The target is the HTH-type transcriptional regulator and antitoxin HigA, from the Bacteroidota/Chlorobiota group.

Target sequence: MEALRYTVIKSKAQYDSYCALLEEILFSDRSAEREDEVELLTLLIGHYDAQQRESISEDPVTLIKALMQGHGLSQNDLAAIVNRSKGYVSEILNRKKALPKDVIRILSAHFKISQEALNRPYGLTMG

Starting nanobody, numbered sequentially along the chain: QVQLVESGGGLVQPGRSLRLSCAASGYSSDILTMAWYRQAPGKQRELVASILSSGYTMYADSVKGRFTISRDNGKNTVYLQMNSLKPEDTAVYYCNVNYGGYWGQGTQVTVSS

All structures and binding effects described here are computed predictions, not laboratory measurements.

The first mutant is M58L+Y99I. In the starting nanobody, the first parent, Met58 of CDR2 lies against target Leu22, Glu23 and Phe27, and Tyr99 of CDR3 against target Leu26 and Val38. The pair is predicted to bind much worse, with no reliable placement on the target. Both new residues are hydrophobic, so shape probably matters too.

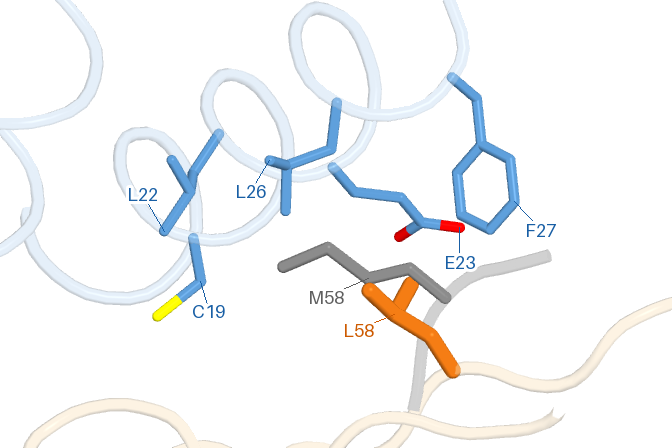
M58L beside Leu22, Glu23 and Phe27, with the old side chain gray, the new one orange and target residues blue. Here and below, any dashes link polar atoms that lie close in one sampled model; the text counts only contacts that most of the models share.

L32Y+S53E changes CDR1's Leu32, which rests on target Thr42 and Leu43, and CDR2's Ser53, which hydrogen-bonds to target Asp49. The predicted effect is positive, and this becomes the parent. Tyr32 keeps both contacts and reaches target Gly46, while Glu53 forms a salt bridge with target Arg53. A ring can lie close to a helix where glycine leaves room, though the charge pair could equally explain the gain.

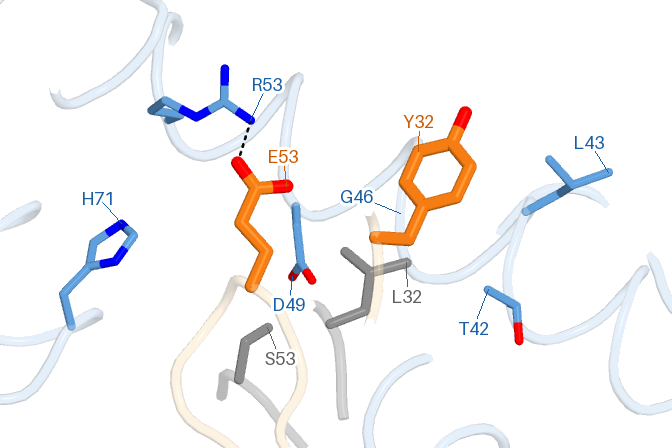
L32Y and S53E with target Thr42, Leu43, Gly46, Asp49 and Arg53.

In G55N+Y56R+Y99L, Gly55 has no lasting contact, Tyr56 touches target Cys19 and hydrogen-bonds to Glu23, and Tyr99 covers target Leu22, Leu26 and Val38. The mutant is predicted to bind worse. Asn55 stays free, Arg56 keeps target Cys19 and pairs with Asp16, and Leu99 loses target Leu22. Neither the salt bridge nor new packing of binder Leu52 on target Ile45 seems to repay the losses.

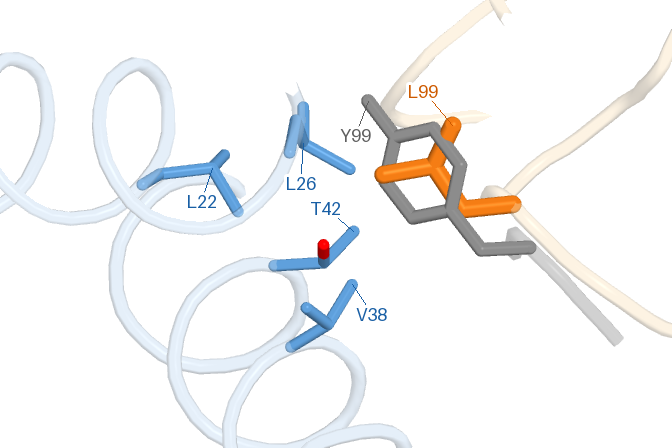
Y99L among target Leu22, Leu26, Val38 and Thr42.

Next comes L52F+Y56F+G101D. Leu52 only grazes target Tyr15, Cys19, Leu22 and Ile45, Tyr56 meets target Cys19 and Glu23, and Gly101 has no steady partner. These replacements are predicted to strengthen binding and are carried forward. Phe52 settles on target Leu22, Thr42 and Ile45, plausibly filling space that leucine left open. Phe56 keeps target Cys19 without the hydrogen bond, and Asp101 makes no stable contact. Binder Met58 gains target Leu26 as Tyr99 gives up target Leu22.

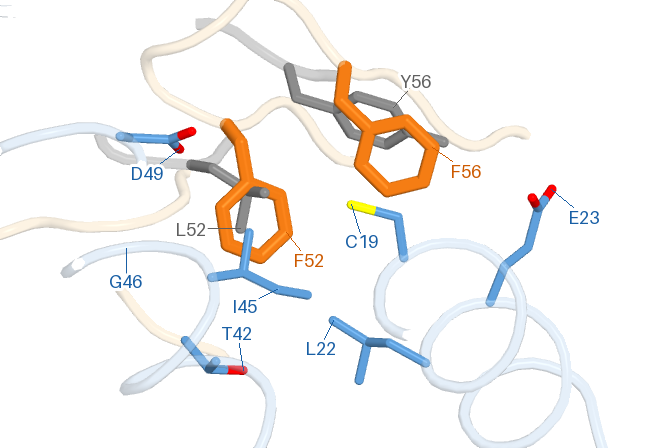
L52F and Y56F near target Cys19, Leu22, Glu23, Thr42 and Ile45.

S54G removes a hydroxyl that hydrogen-bonds to target Tyr15. The mutant is predicted to bind better and becomes the parent. Gly54 hydrogen-bonds through its backbone to target Asp49. Having no side chain probably lets the loop sit comfortably against this helix.

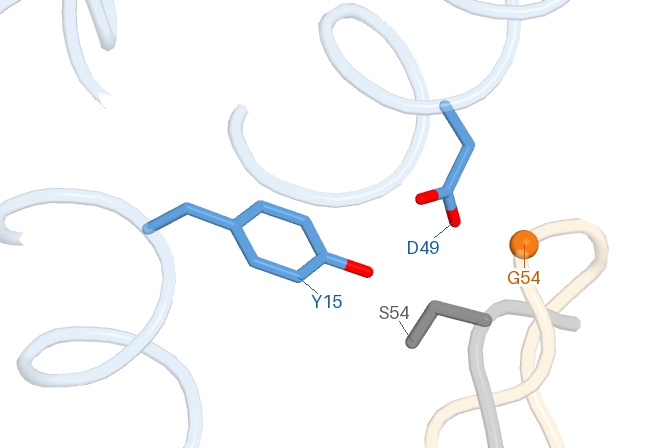
S54G with target Tyr15 and Asp49.

E53D+G54F+Y59R alters Glu53 and Gly54, bonded to target Arg53 and Asp49, and Tyr59, which brushes target Glu23 and Phe27. The predicted effect is strongly negative, and no dependable complex emerges. The shorter acid may fall short of its partner, or the new ring may crowd the loop.

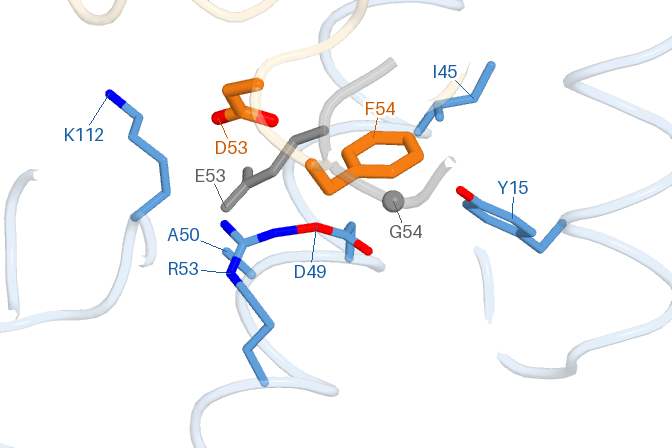
G54F and E53D near target Tyr15, Asp49 and Arg53.

G54K+M58Y replaces the glycine bonded to target Asp49 and the methionine spanning target Leu22, Glu23, Leu26 and Phe27. It is predicted to weaken binding greatly. The nanobody's position becomes uncertain, perhaps because both replacements add bulk at close-fitting sites.

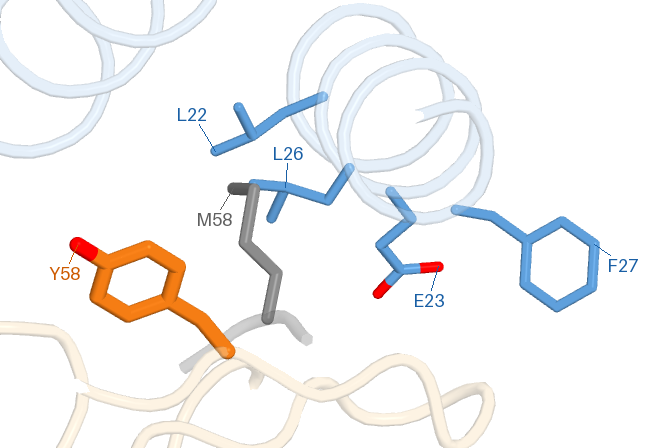
M58Y beside target Leu22, Glu23, Leu26 and Phe27.

Y99D takes away the ring lying on target Leu26 and Val38. This mutant is predicted to bind far worse. Asp99 pairs with target Arg30, which also hydrogen-bonds to binder Tyr37, but sits near the like-charged target Glu35. Binder Tyr32 loses target Thr42. Lost hydrophobic cover and repulsion likely outweigh the new polar bonds.

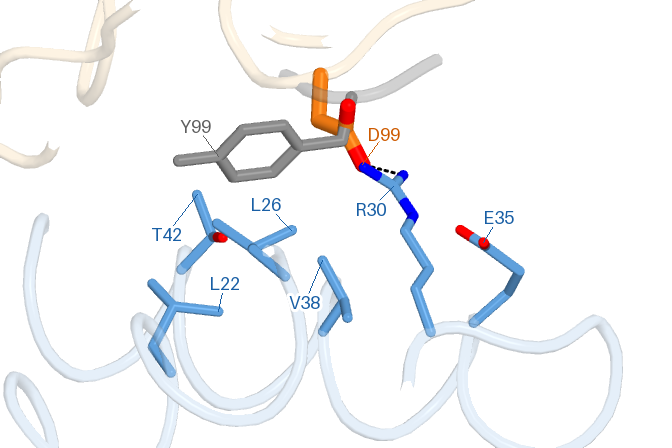
Y99D with target Leu26, Arg30, Glu35 and Val38.

F56G+N98S+Y99A trims Phe56 from target Cys19, Asn98 from its faint contact with target Thr42, and Tyr99 from target Leu26 and Val38. The predicted effect is heavily negative. Gly56 hardly reaches the target, Ser98 and Ala99 hold nothing, and the nanobody shifts. Binder Tyr59 and Lys64 find target Glu23, but Tyr32 and Met58 lose packing, suggesting that the two removed rings help seat the interface.

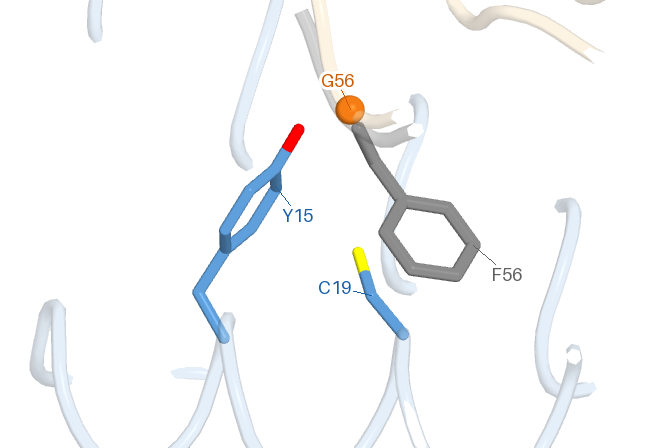
F56G near target Tyr15 and Cys19, with the old binder laid onto the new pose.

E53S+G54S+F56Y restores the starting residues at positions now engaging target Arg53, Asp49 and Cys19, respectively. It is predicted to bind worse. The salt bridge disappears, Ser54 bonds to target Tyr15 again and touches Asp49, and Tyr56 keeps target Cys19. Binder Met58 also leaves target Leu26 and Phe27. The result supports the parent's three residues as a group.

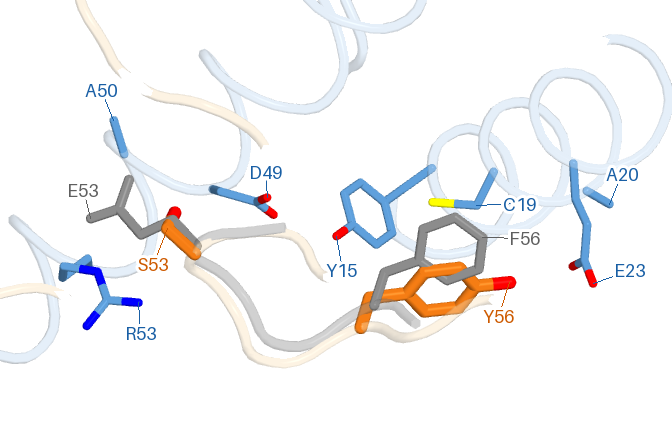
F56Y and E53S with target Cys19, Glu23, Asp49 and Arg53.

Y32F+F52L+F56I changes three rings: Tyr32 on target Thr42, Leu43 and Gly46, Phe52 on target Leu22, Thr42 and Ile45, and Phe56 on target Cys19. Together the replacements are predicted to weaken binding severely, leaving no trustworthy pose. Losing two flat aromatic faces is a plausible cause, though the missing hydroxyl at 32 may contribute.

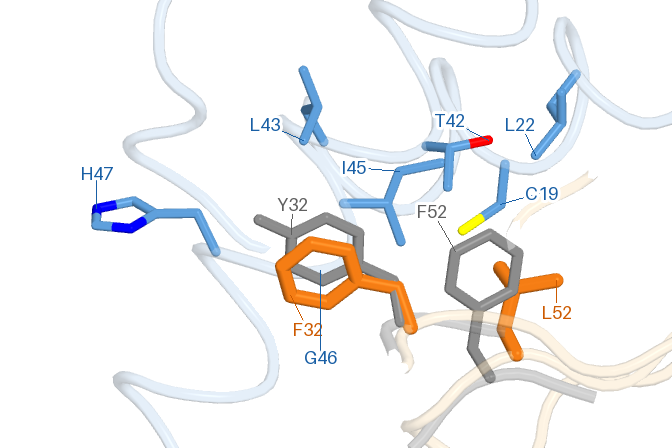
Y32F and F52L near target Leu22, Thr42, Leu43, Ile45 and Gly46.

G54S+N98T+Y99D involves Gly54's bond to target Asp49, Asn98's light touch on target Thr42, and Tyr99's packing on target Leu26 and Val38. The mutant is predicted to bind much worse and cannot be placed reliably. Y99D alone was already costly, so little can be inferred about Thr98.

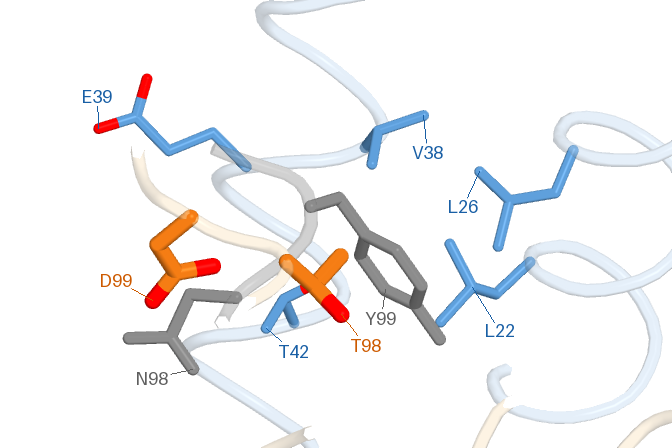
Y99D and N98T near target Leu26, Val38 and Thr42, with the mutant laid onto the parent's pose.

In F52L+M58F+N98H, Phe52 and Met58 flank target Leu22 in the parent, while Asn98 skims target Thr42. The predicted effect is sharply negative, with no well-defined complex. Shrinking one packing residue while stiffening its neighbour may spoil the fit.

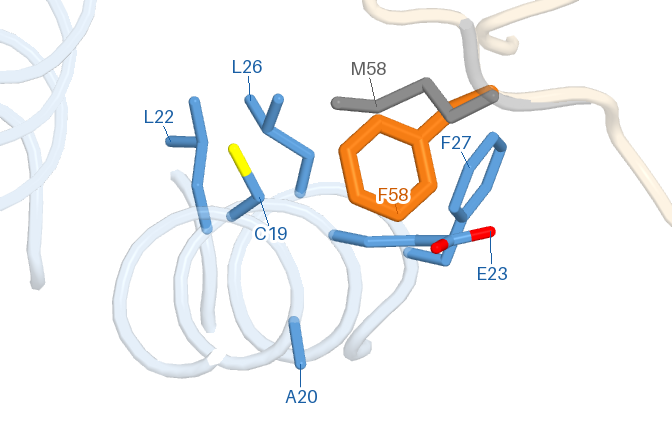
M58F near target Leu22, Glu23, Leu26 and Phe27, with the mutant laid onto the parent's pose.

G54Y+M58R again replaces the glycine at target Asp49 and the methionine over target Leu22, Glu23, Leu26 and Phe27. It is predicted to bind far worse. The nanobody adopts a different pose, where Tyr54 contacts target Tyr15, Asp49, Gln52 and Arg53, and Arg58 pairs with target Glu23. These contacts apparently cannot replace methionine's hydrophobic packing and the original fit.

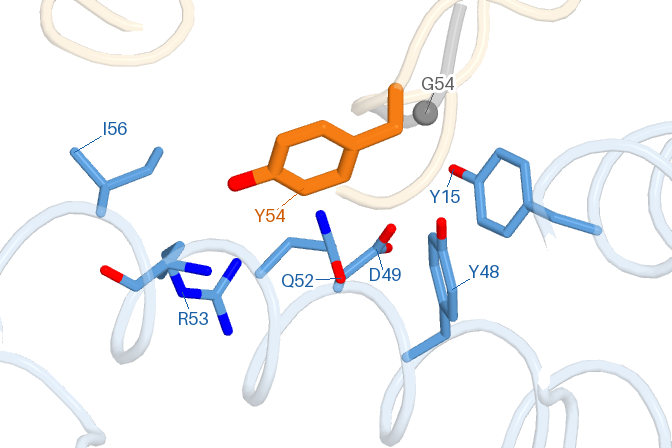
G54Y among target Tyr15, Asp49, Gln52 and Arg53, with the old binder laid onto the new pose.

T33L+E53L+Y99L puts leucine in place of Thr33, just reaching target Thr42, Glu53, paired with target Arg53, and Tyr99, on target Leu26 and Val38. This is predicted to weaken binding. Leu33 packs on target Thr42 as binder Tyr32 loses it, so that contact merely changes hands. Leu53 lies on target Asp49, Ala50 and Arg53 without a charge to offer, and Leu99 scarcely touches the target.

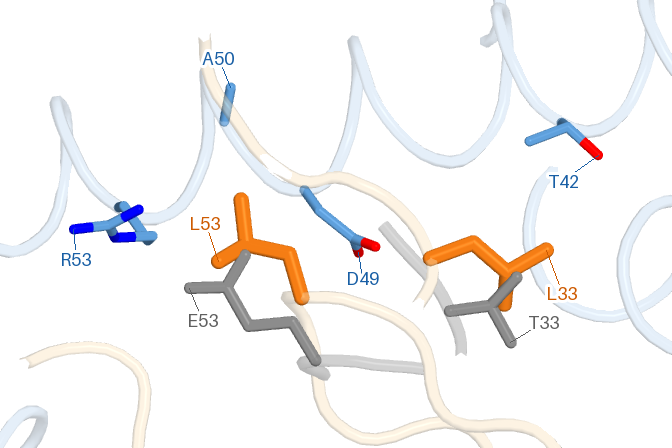
E53L and T33L with target Thr42, Asp49, Ala50 and Arg53.

M58Y on its own changes the side chain covering target Leu22, Glu23, Leu26 and Phe27. The predicted effect is strongly negative, and no convincing pose remains. This replacement is thus enough to account for the G54K+M58Y result. Slender, flexible methionine probably follows the helix surface in a way that a rigid ring cannot.

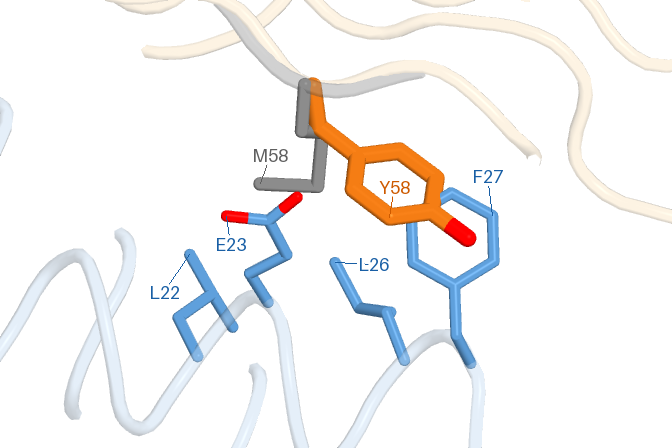
M58Y near target Leu22, Glu23, Leu26 and Phe27, with the mutant laid onto the parent's pose.

G54N adds a small polar side chain where the backbone bonds to target Asp49. The mutant is predicted to bind much worse. Asn54 touches target Asp49, but the hydrogen bond is gone. The contacts alone do not explain so large a loss; the loop may need glycine's conformational freedom.

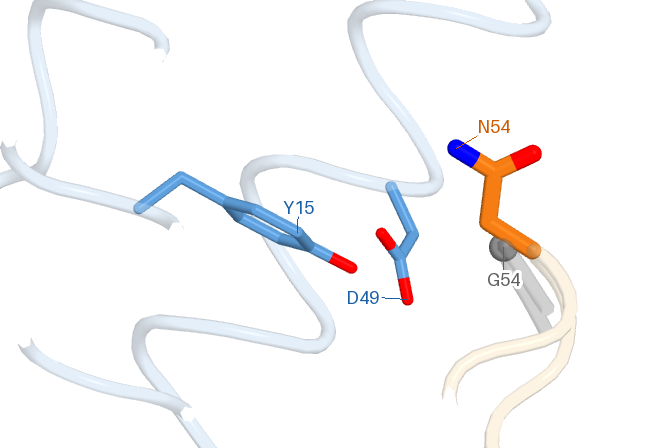
G54N with target Tyr15 and Asp49.

Y32Q+F56L+Y59K replaces Tyr32 on target Thr42, Leu43 and Gly46, Phe56 on target Cys19, and Tyr59 at the fringe of target Glu23 and Phe27. It is predicted to weaken binding considerably. Gln32 retains only target Thr42, while Leu56 and Lys59 make glancing contacts. Binder Glu53 and Gly54 lose their bonds, Met58 trades target Leu26 for Cys19, and binder Asp101 nears the like-charged target Glu35. Removing the rings seems to unsettle distant contacts too.

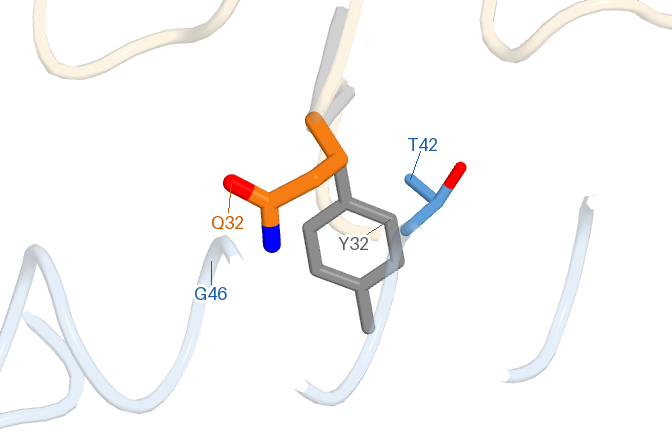
Y32Q near target Thr42 and Gly46, with the old binder laid onto the new pose.

F52I+Y99F changes Phe52, on target Leu22, Thr42 and Ile45, and Tyr99, on target Leu26 and Val38. The pair is predicted to bind far worse, with no secure placement. Branched isoleucine may fit poorly at 52, or the hydroxyl at 99 may matter; the two cannot be separated here.

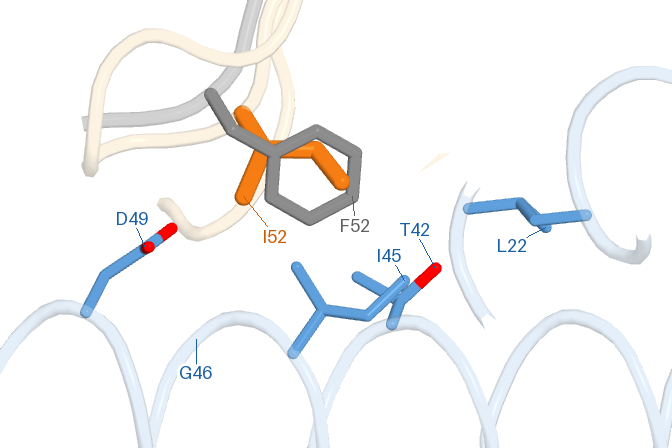
F52I among target Leu22, Thr42 and Ile45.

The best design overall carries L32Y+L52F+S53E+S54G+Y56F+G101D. It has a confidently modelled interface and is predicted to bind far better than the starting nanobody.

Final sequence: QVQLVESGGGLVQPGRSLRLSCAASGYSSDIYTMAWYRQAPGKQRELVASIFEGGFTMYADSVKGRFTISRDNGKNTVYLQMNSLKPEDTAVYYCNVNYGDYWGQGTQVTVSS

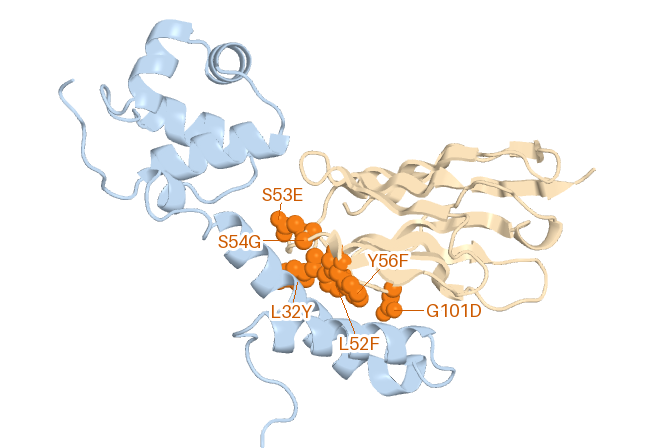
The final complex, with the target pale blue, the binder pale orange and side chains that differ from the start as orange spheres.

The predictions favor a binder that covers this target's helical face with well-shaped, largely hydrophobic side chains. Met58 suits the target's Leu22, Glu23, Leu26 and Phe27, backed by framework Leu47 on target Leu26 and Phe27 and Ala60 on target Phe27. Aromatic rings supply the other packing: Tyr99 on target Leu26 and Val38, Phe52 on target Leu22, Thr42 and Ile45, Tyr32 on target Thr42, Leu43 and Gly46, and Phe56 on target Cys19. At the polar edge, the predictions favor Glu53 opposite target Arg53, and Gly54, whose backbone bonds to target Asp49.

Single replacements give the firmest evidence, arguing for glycine at 54 and against tyrosine at 58 or aspartate at 99. The other preferences come from combined changes, and Asp101 has no demonstrated role. The predictions disfavor side chains at 54, shrinking the rings, and trading hydrophobic packing for salt bridges.